Changing a nanobody against a VapC family toxin

The target is a bacterial VapC family toxin from a type II toxin-antitoxin system.

Target sequence: MKILLDTHLLIWAKTLPARLPQAAREAIVDELAAPYFSTVSIWEASIKFGLGRDDSSLVEPRRLRSVLLESGFEELDLSARHALAVSDLPLHHGDPFDRMLITQAKLEAMLFLTADKELAEYGDPVRLVG

Starting nanobody, numbered sequentially along the chain: QVQLVESGGGLVQAGGSLRLSCAASGRTRSIYRLGWFRQAPGKERDIVAAIFVSDGTTYYADSVKGRFTISRDNAKNTVYLQMNSLKPEDTAVYYCNAKERSFGEPGGVSSWGQGTQVTVSS

Co-folded model of the target and the binder:
């Protein structure tokens, strides 16, 4: 099962593992799981690290990417196909990073894990874990 | 190829302790995660605990949190499971697992030990 984690879950997994919901922890260590992170999440982390807000400032983005790769996560690049398809996503939620991640998960046949209950309105492939 | 050898299983009374060991050998440099799974009779194999090699982060199943501790010997590719306050429901075959990075294999590939029986009597 290919799983794509939202940006906060990725940061928590490697900086504040006690904050990571149990269902997300189970999904990451599942025998059959292939965990991914998107370059969209690296971009989001880079912006938020510079602003110094919230949990996104806990880890420098280059370090976050390195640790995720060393932990067996696969990197998902952002393509023009992904970027164009985001216009097809319903307007339930305004955050452009989350909208792009959900679009990527749909196009790449991935389960999208998030602790943000507002994103549950999208249904498949969004899985609420928090 | 990675070979895993478990030891330390046995029969113990409820409330007792056991320490499982797993030695990894062979081409071990691609291992990114070591862990323990268990399979009780008639059940699916379930995760018990895991440790990530690069940063030492750990995972525990809710059913064992606070009672079991996973650890790794940094000088060796050996992983341990300290099991305290054992309960009859901990009775299972315990398997060591190593996950390796592998080109073209999302999520990598698993290697498994033969398993070691843990039996907890009431």
């Amino acid at each position: 099962m290919k799983i794509l984690l939202d940006t906060h879950l990725l940061i928590w997994a490697k900086t504040l593992p006690a904050r990571l919901p149990q269902a997300a922890r189970e999904a990451i260590v599942d025998e059959l799981a292939a965990p991914y992170f998107s370059t969209v999440s690296i971009w989001e982390a880079s912006i938020k690290f510079g602003l110094g807000r919230d949990d996104s400032s806990l880890v420098e983005p280059r370090r976050l990417r390195s640790v995720l790769l060393e932990s067996g996560f696969e990197e998902l690049d952002l393509s023009a196909r992904h970027a164009l398809a985001v216009s097809d996503l319903p307007l339930h939620h305004g955050d452009p990073f989350d909208r792009m991640l959900i679009t990527q998960a749909k196009l790449e046949a991935m389960l999208f894990l998030t602790a943000d209950k507002e994103l549950a309105e999208y249904g498949d492939p969004v899985r609420l874990v928090g | 190829q990675v070979q895993l050898v478990e030891s330390g299983g046995g029969l113990v009374q409820a409330g007792g302790s056991l320490r499982l060991s797993c030695a990894a050998s062979g081409r071990t440099r691609s291992i990114y995660r070591l862990g323990w799974f268990r399979q009780a009779p008639g059940k699916e194999r379930d995760i018990v605990a895991a440790i990530f090699v690069s940063d030492g982060t750990t995972y525990y199943a809710d059913s064992v949190k606070g009672r079991f501790t996973i650890s790794r010997d940094n000088a060796k590719n050996t992983v341990y499971l300290q099991m305290n306050s054992l309960k009859p429901e901990d009775t299972a075959v315990y398997y060591c697992n190593a996950k390796e990075r592998s080109f073209g294999e999302p999520g990598g590939v698993s290697s498994w030990g033969q398993g070691t029986q843990v039996t907890v009597s009431s």

Every structure and effect on binding described here comes from a computer prediction, not from a measurement.

What happens when the starting nanobody, the first working design, receives G107N in CDR3?

Result: The change is predicted to destabilize the complex severely. The binder's Gly107 only grazes the target's strand residues Ala33, Ala34, Pro35 and Glu74, and with asparagine no reliable binding arrangement emerges. There may be little room for a side chain, or the loop may need glycine's flexibility.

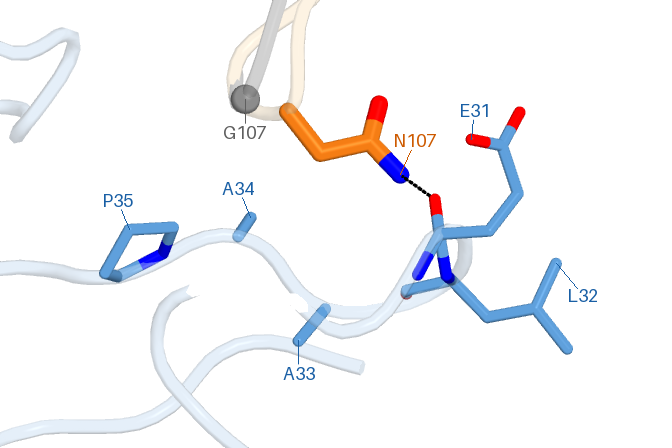
G107N near the target's Ala33, Ala34 and Pro35, with the old side chain gray, the new one orange and target residues blue. These views use one predicted model apiece and draw its polar contacts as dashes; the text goes by what most predictions agree on, which may be fewer bonds.

How does the working design respond to F52M in CDR2 together with G107K?

Result: This pair is expected to hurt badly. The binder's Phe52 rests against the target's Val29 and Ser71, whereas the variant has no dependable placement. Methionine gives up a rigid aromatic face, and lysine puts a long, charged chain where glycine had none. Either could be responsible.

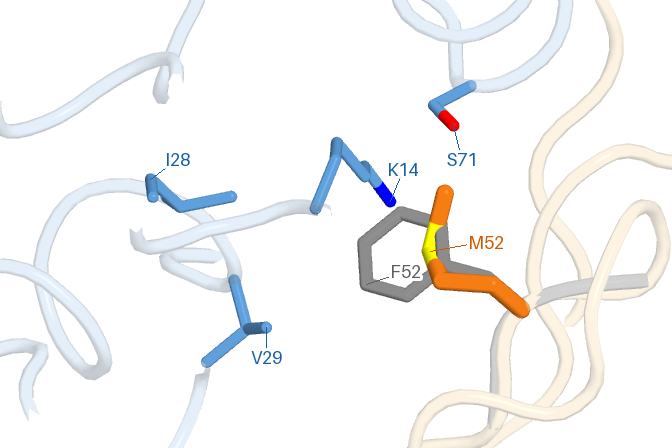
F52M, overlaid on the earlier design's pose, near the target's Ile28, Val29 and Ser71.

What is the effect of combining D55W in CDR2 with P106M in CDR3?

Result: Strong destabilization is predicted. The binder's Asp55 forms a salt bridge with the target's Lys14, and its Pro106 lies against the target's Tyr36. Tryptophan cannot supply the negative charge, and methionine lacks the ring that restrains the backbone. The variant cannot be placed with confidence, and the two effects cannot be separated.

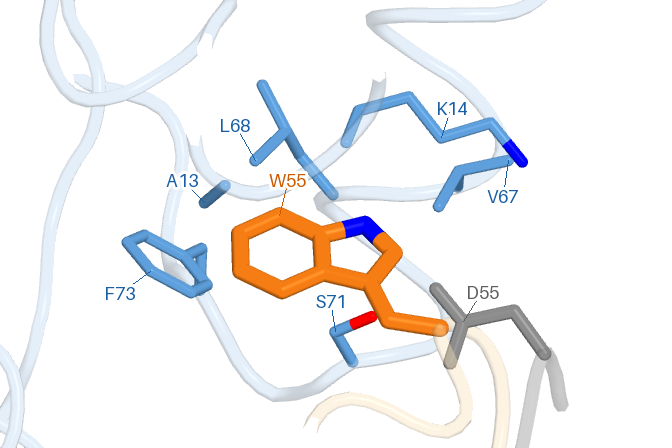
D55W beside the target's Lys14, Val67 and Ser71.

Suppose A50W and D55E are both made in CDR2. What follows?

Result: Together they are expected to hurt a great deal, leaving the binding arrangement uncertain. The binder's Ala50 just brushes the target's Val29, and tryptophan may be too large for that space. Glutamate keeps the charge that pairs Asp55 with the target's Lys14, but its extra carbon could misplace it.

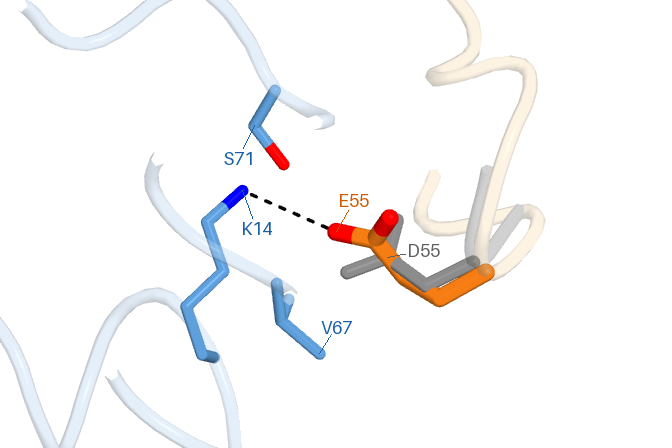
D55E with the target's Lys14, Val67 and Ser71.

How does Y32F in CDR1 fare alongside D55T?

Result: The combination is predicted to destabilize the complex sharply. The binder's Tyr32 sits against the target's Ser71 and Gly72. Phenylalanine keeps its ring and drops its hydroxyl, while threonine at 55 removes the charge facing the target's Lys14. No trustworthy arrangement remains, and this trial alone cannot apportion the loss.

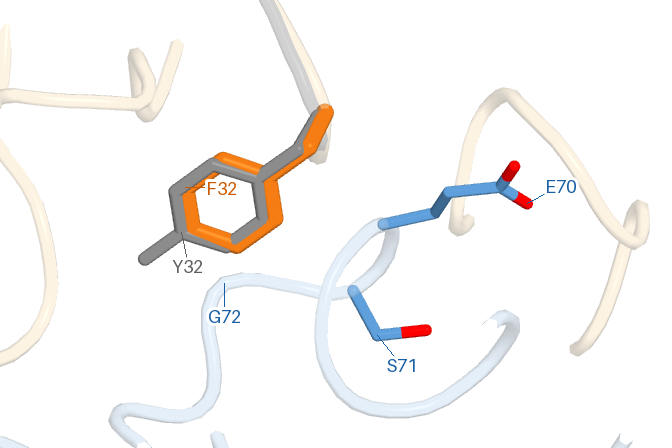
Y32F, overlaid on the earlier design's pose, near the target's Glu70, Ser71 and Gly72.

What does Y59N in CDR2 do on its own?

Result: It is expected to hurt severely. The binder's Tyr59 lies across Arg25 and Val29, a turn apart on a target helix, and the asparagine variant finds no convincing position. A short polar side chain probably cannot replace a broad ring that covers both valine and the hydrocarbon part of arginine.

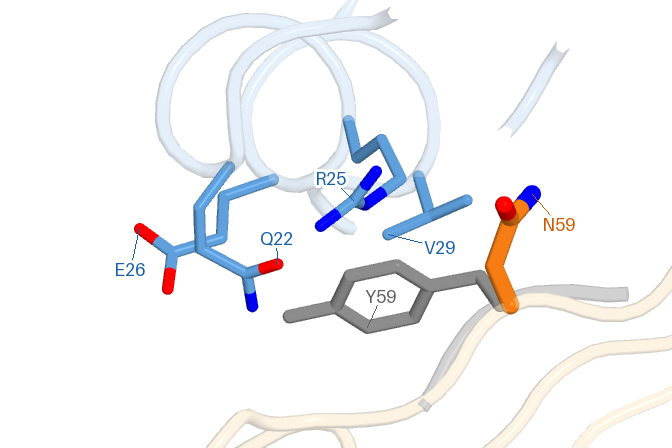
Y59N, overlaid on the earlier design's pose, near the target's Arg25, Glu26 and Val29.

What if Y59L is paired with D55Q?

Result: The complex is predicted to be much less stable, with no well-defined arrangement. Leucine is hydrophobic but lacks the flat face that Tyr59 presents to the target's Arg25 and Val29. Glutamine can make hydrogen bonds but cannot reproduce Asp55's salt bridge to the target's Lys14. Both losses may contribute.

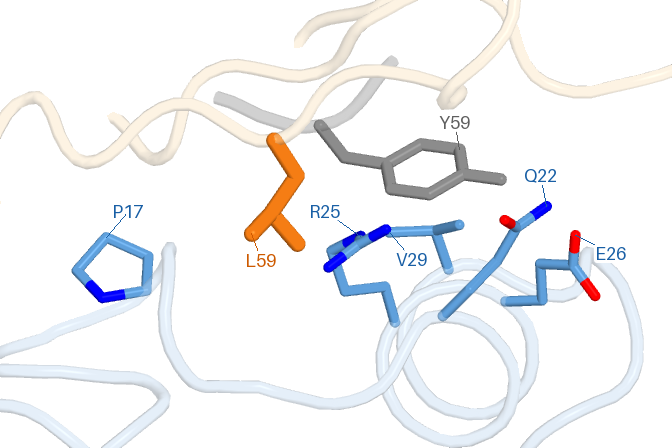
Y59L beside the target's Gln22, Arg25 and Val29.

What comes of making Y32R and G107F together?

Result: These changes are expected to hurt considerably, and the variant's placement is unreliable. Arginine replaces the ring lying on the target's Ser71 and Gly72 with a flexible, charged chain. Phenylalanine adds bulk where Gly107 skims the target's Ala33 to Pro35. All three replacements of Gly107 appear in poor variants, although only asparagine is tested alone.

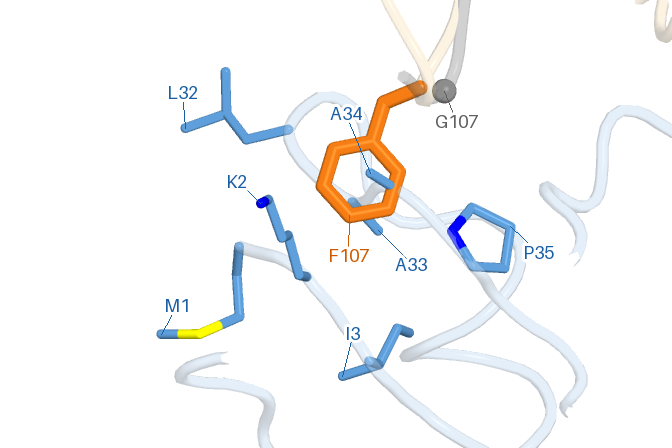
G107F, overlaid on the earlier design's pose, near the target's Ala33, Ala34 and Pro35.

How does the single change Y59P turn out?

Result: A large destabilization is predicted, again without a credible arrangement. Proline is unlikely to span the target's Arg25 and Val29 as tyrosine does, and it may distort the binder's backbone. Taken with the asparagine and leucine variants, this suggests that position 59 benefits from an aromatic ring.

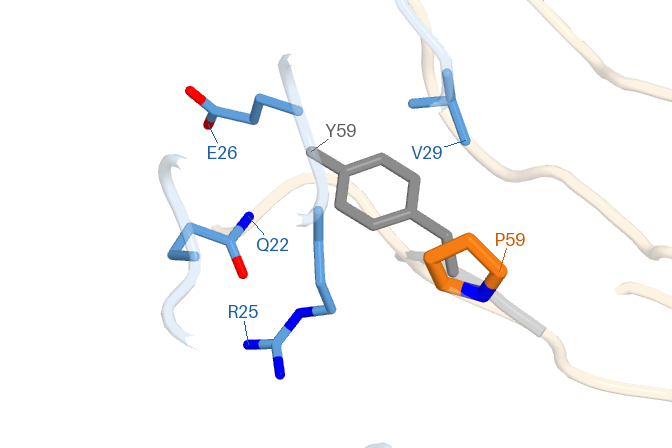
Y59P, overlaid on the earlier design's pose, near the target's Arg25, Glu26 and Val29.

What happens when CDR2 receives both F52E and D55E?

Result: The pair is expected to hurt greatly, and no clear binding position emerges. Glutamate at 52 puts a charge in place of the ring touching the target's Val29 and Ser71, probably a costly exchange beside a hydrophobic residue. Glutamate at 55 lengthens the partner of the target's Lys14, but its own effect is not isolated.

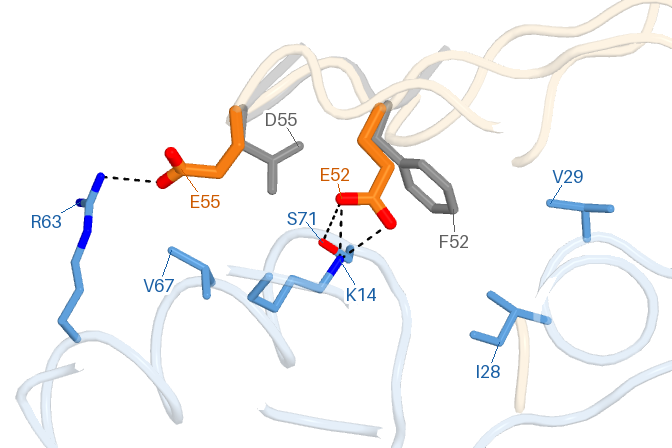
F52E and D55E with the target's Lys14, Ile28, Val29 and Ser71.

What is the effect of A50F alone?

Result: This change is predicted to destabilize the complex markedly. Alanine's light touch on the target's Val29 gives way to an arrangement too uncertain to interpret. As with tryptophan here, crowding is a plausible cause, since the binder's Ile47, Phe52 and Tyr59 already surround that valine. The working design remains the starting nanobody.

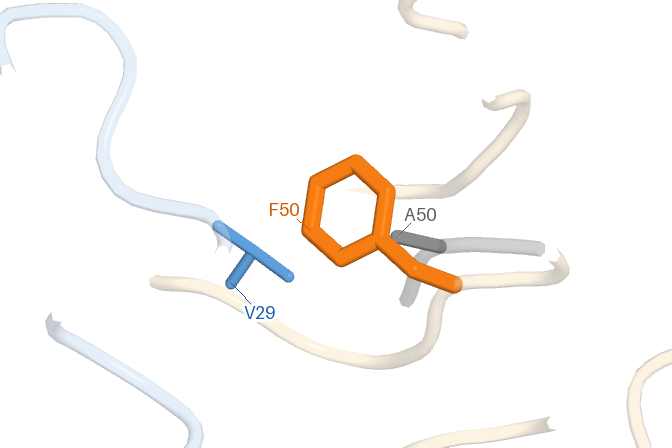
A50F next to the target's Val29.

How does the working design fare with F52W and S54A in CDR2?

Result: The pair is predicted to stabilize the complex. Trp52 keeps phenylalanine's contacts with the target's Val29 and Ser71 and adds a hydrogen bond to the Ser71 backbone, which its ring NH makes possible. Ala54 touches the target's Glu70 as serine did. Elsewhere, the binder's Arg33 loses its hydrogen bond to the Val29 backbone. The new bond is a plausible source of the gain, but neither change is tested alone. Both enter the working design.

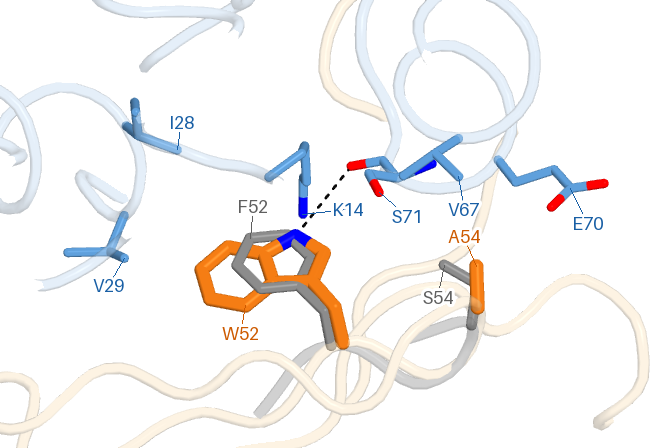
F52W and S54A with the target's Val29, Glu70 and Ser71.

What does Y32F do by itself in this working design?

Result: It is expected to help. Phe32 lies against the target's Ser71 and Gly72 just as tyrosine did, so the hydroxyl appears dispensable. New contacts arise elsewhere: the binder's Lys65 hydrogen-bonds to the target's Gln22, Lys99 forms a salt bridge with the target's Glu31, and Pro106 reaches the target's Glu74. The binder may settle a little differently, since the local contacts do not explain the gain. Y32F is carried forward.

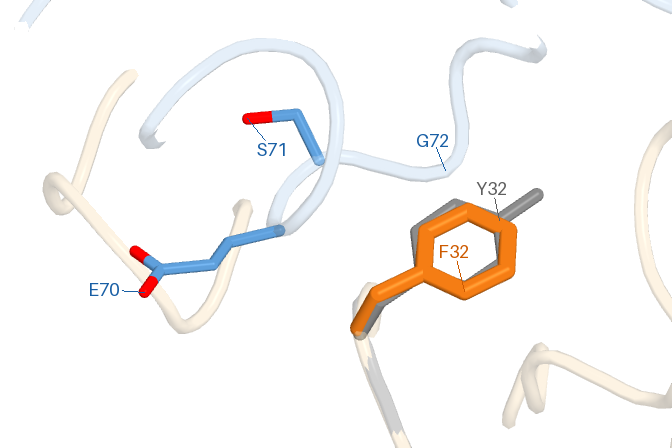
Y32F beside the target's Glu70, Ser71 and Gly72.

And what does D55T do by itself?

Result: The prediction is that it destabilizes the complex. In the working design, Asp55 pairs with the target's Lys14 and presses against its Val67. Threonine loses the salt bridge and only brushes the target's Val67 and Ser71, while the binder's Thr57 also loses its hydrogen bond to Lys14. This points to D55T as the likelier problem in its earlier pairing with Y32F, though the background differs. Asp55 stays.

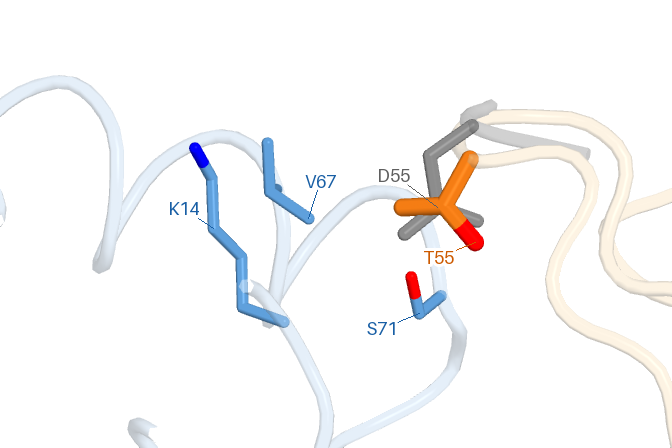
D55T with the target's Lys14, Val67 and Ser71.

What follows from R33L in CDR1 combined with P106Y in CDR3?

Result: They are expected to hurt substantially, leaving no reliable placement. The binder's Arg33 now makes only glancing contact with the target's Ile28, Val29 and Glu31, while Pro106 rests on the target's Tyr36 and Glu74. Leucine removes a positive charge near a glutamate, and tyrosine may crowd the strands or reshape the loop. The cause is unresolved, and neither change is kept.

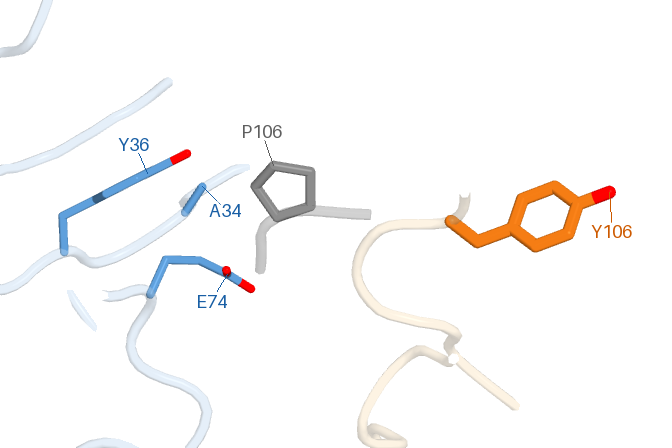
P106Y, overlaid on the earlier design's pose, near the target's Ala34, Tyr36 and Glu74.

What happens when CDR3 receives K99R and F103P?

Result: These changes are predicted to stabilize the complex. Arg99 retains lysine's salt bridge and backbone hydrogen bond with the target's Glu31, and also lies against that residue, perhaps helped by its broad, flat charged group. Position 103 has no lasting target contact as either phenylalanine or proline, though proline might stiffen the loop. The credit cannot be divided, and both join the working design.

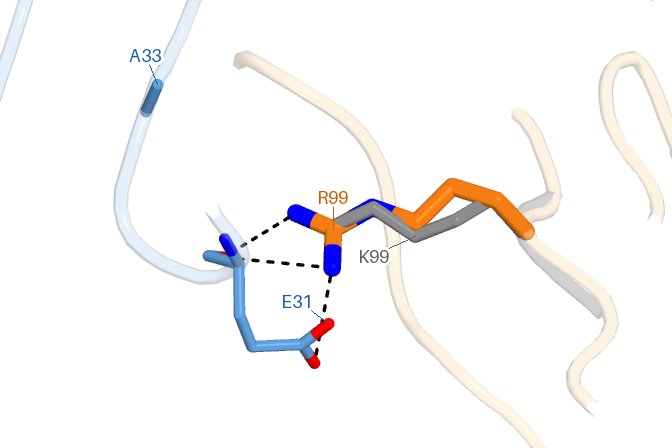
K99R beside the target's Glu31 and Ala33.

The best design overall carries Y32F, F52W, S54A, K99R and F103P. It is predicted to form a much more stable complex than the starting nanobody, with a confidently modelled interface.

Final sequence: QVQLVESGGGLVQAGGSLRLSCAASGRTRSIFRLGWFRQAPGKERDIVAAIWVADGTTYYADSVKGRFTISRDNAKNTVYLQMNSLKPEDTAVYYCNARERSPGEPGGVSSWGQGTQVTVSS

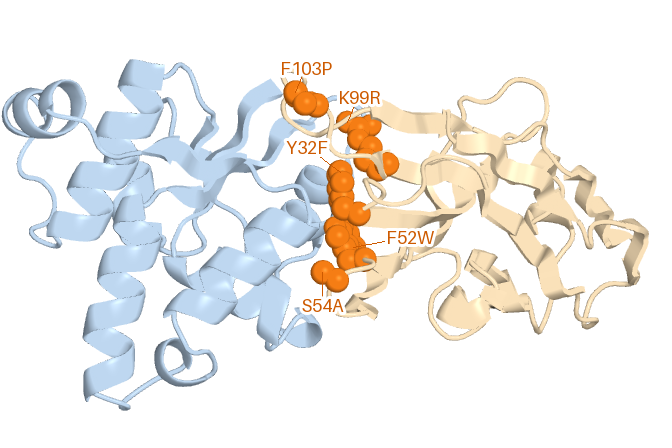
The whole final complex, with the target pale blue, the binder pale orange and side chains that differ from the start shown as orange spheres.

Against this target, the predictions favor aromatic coverage of the helical surface around Val29 and Ser71. The binder's Tyr59 spans the target's Arg25 and Val29, with framework Ile47 also touching that valine. Trp52 contacts the target's Ile28, Val29 and Ser71 and hydrogen-bonds to the Ser71 backbone. Phe32 covers the target's Ser71 and Gly72 without needing a hydroxyl, and a small alanine at 54 is compatible with the target's Glu70.

The predictions also favor two charge pairings. The binder's Asp55, supported by Thr57, meets the target's Lys14, while Arg99, joined by a hydrogen bond from Ser110, meets the target's Glu31. The evidence for a negative charge at 55 is the more direct, since arginine at 99 arrives with a second change.

The clearest things to avoid in the binder are bulk at 50, loss of the ring at 59, loss of the charge at 55 and replacement of Gly107. Keeping Arg33, Pro106 and an aromatic residue at 52 is also prudent, although the unfavorable replacements at those positions are tested only in pairs.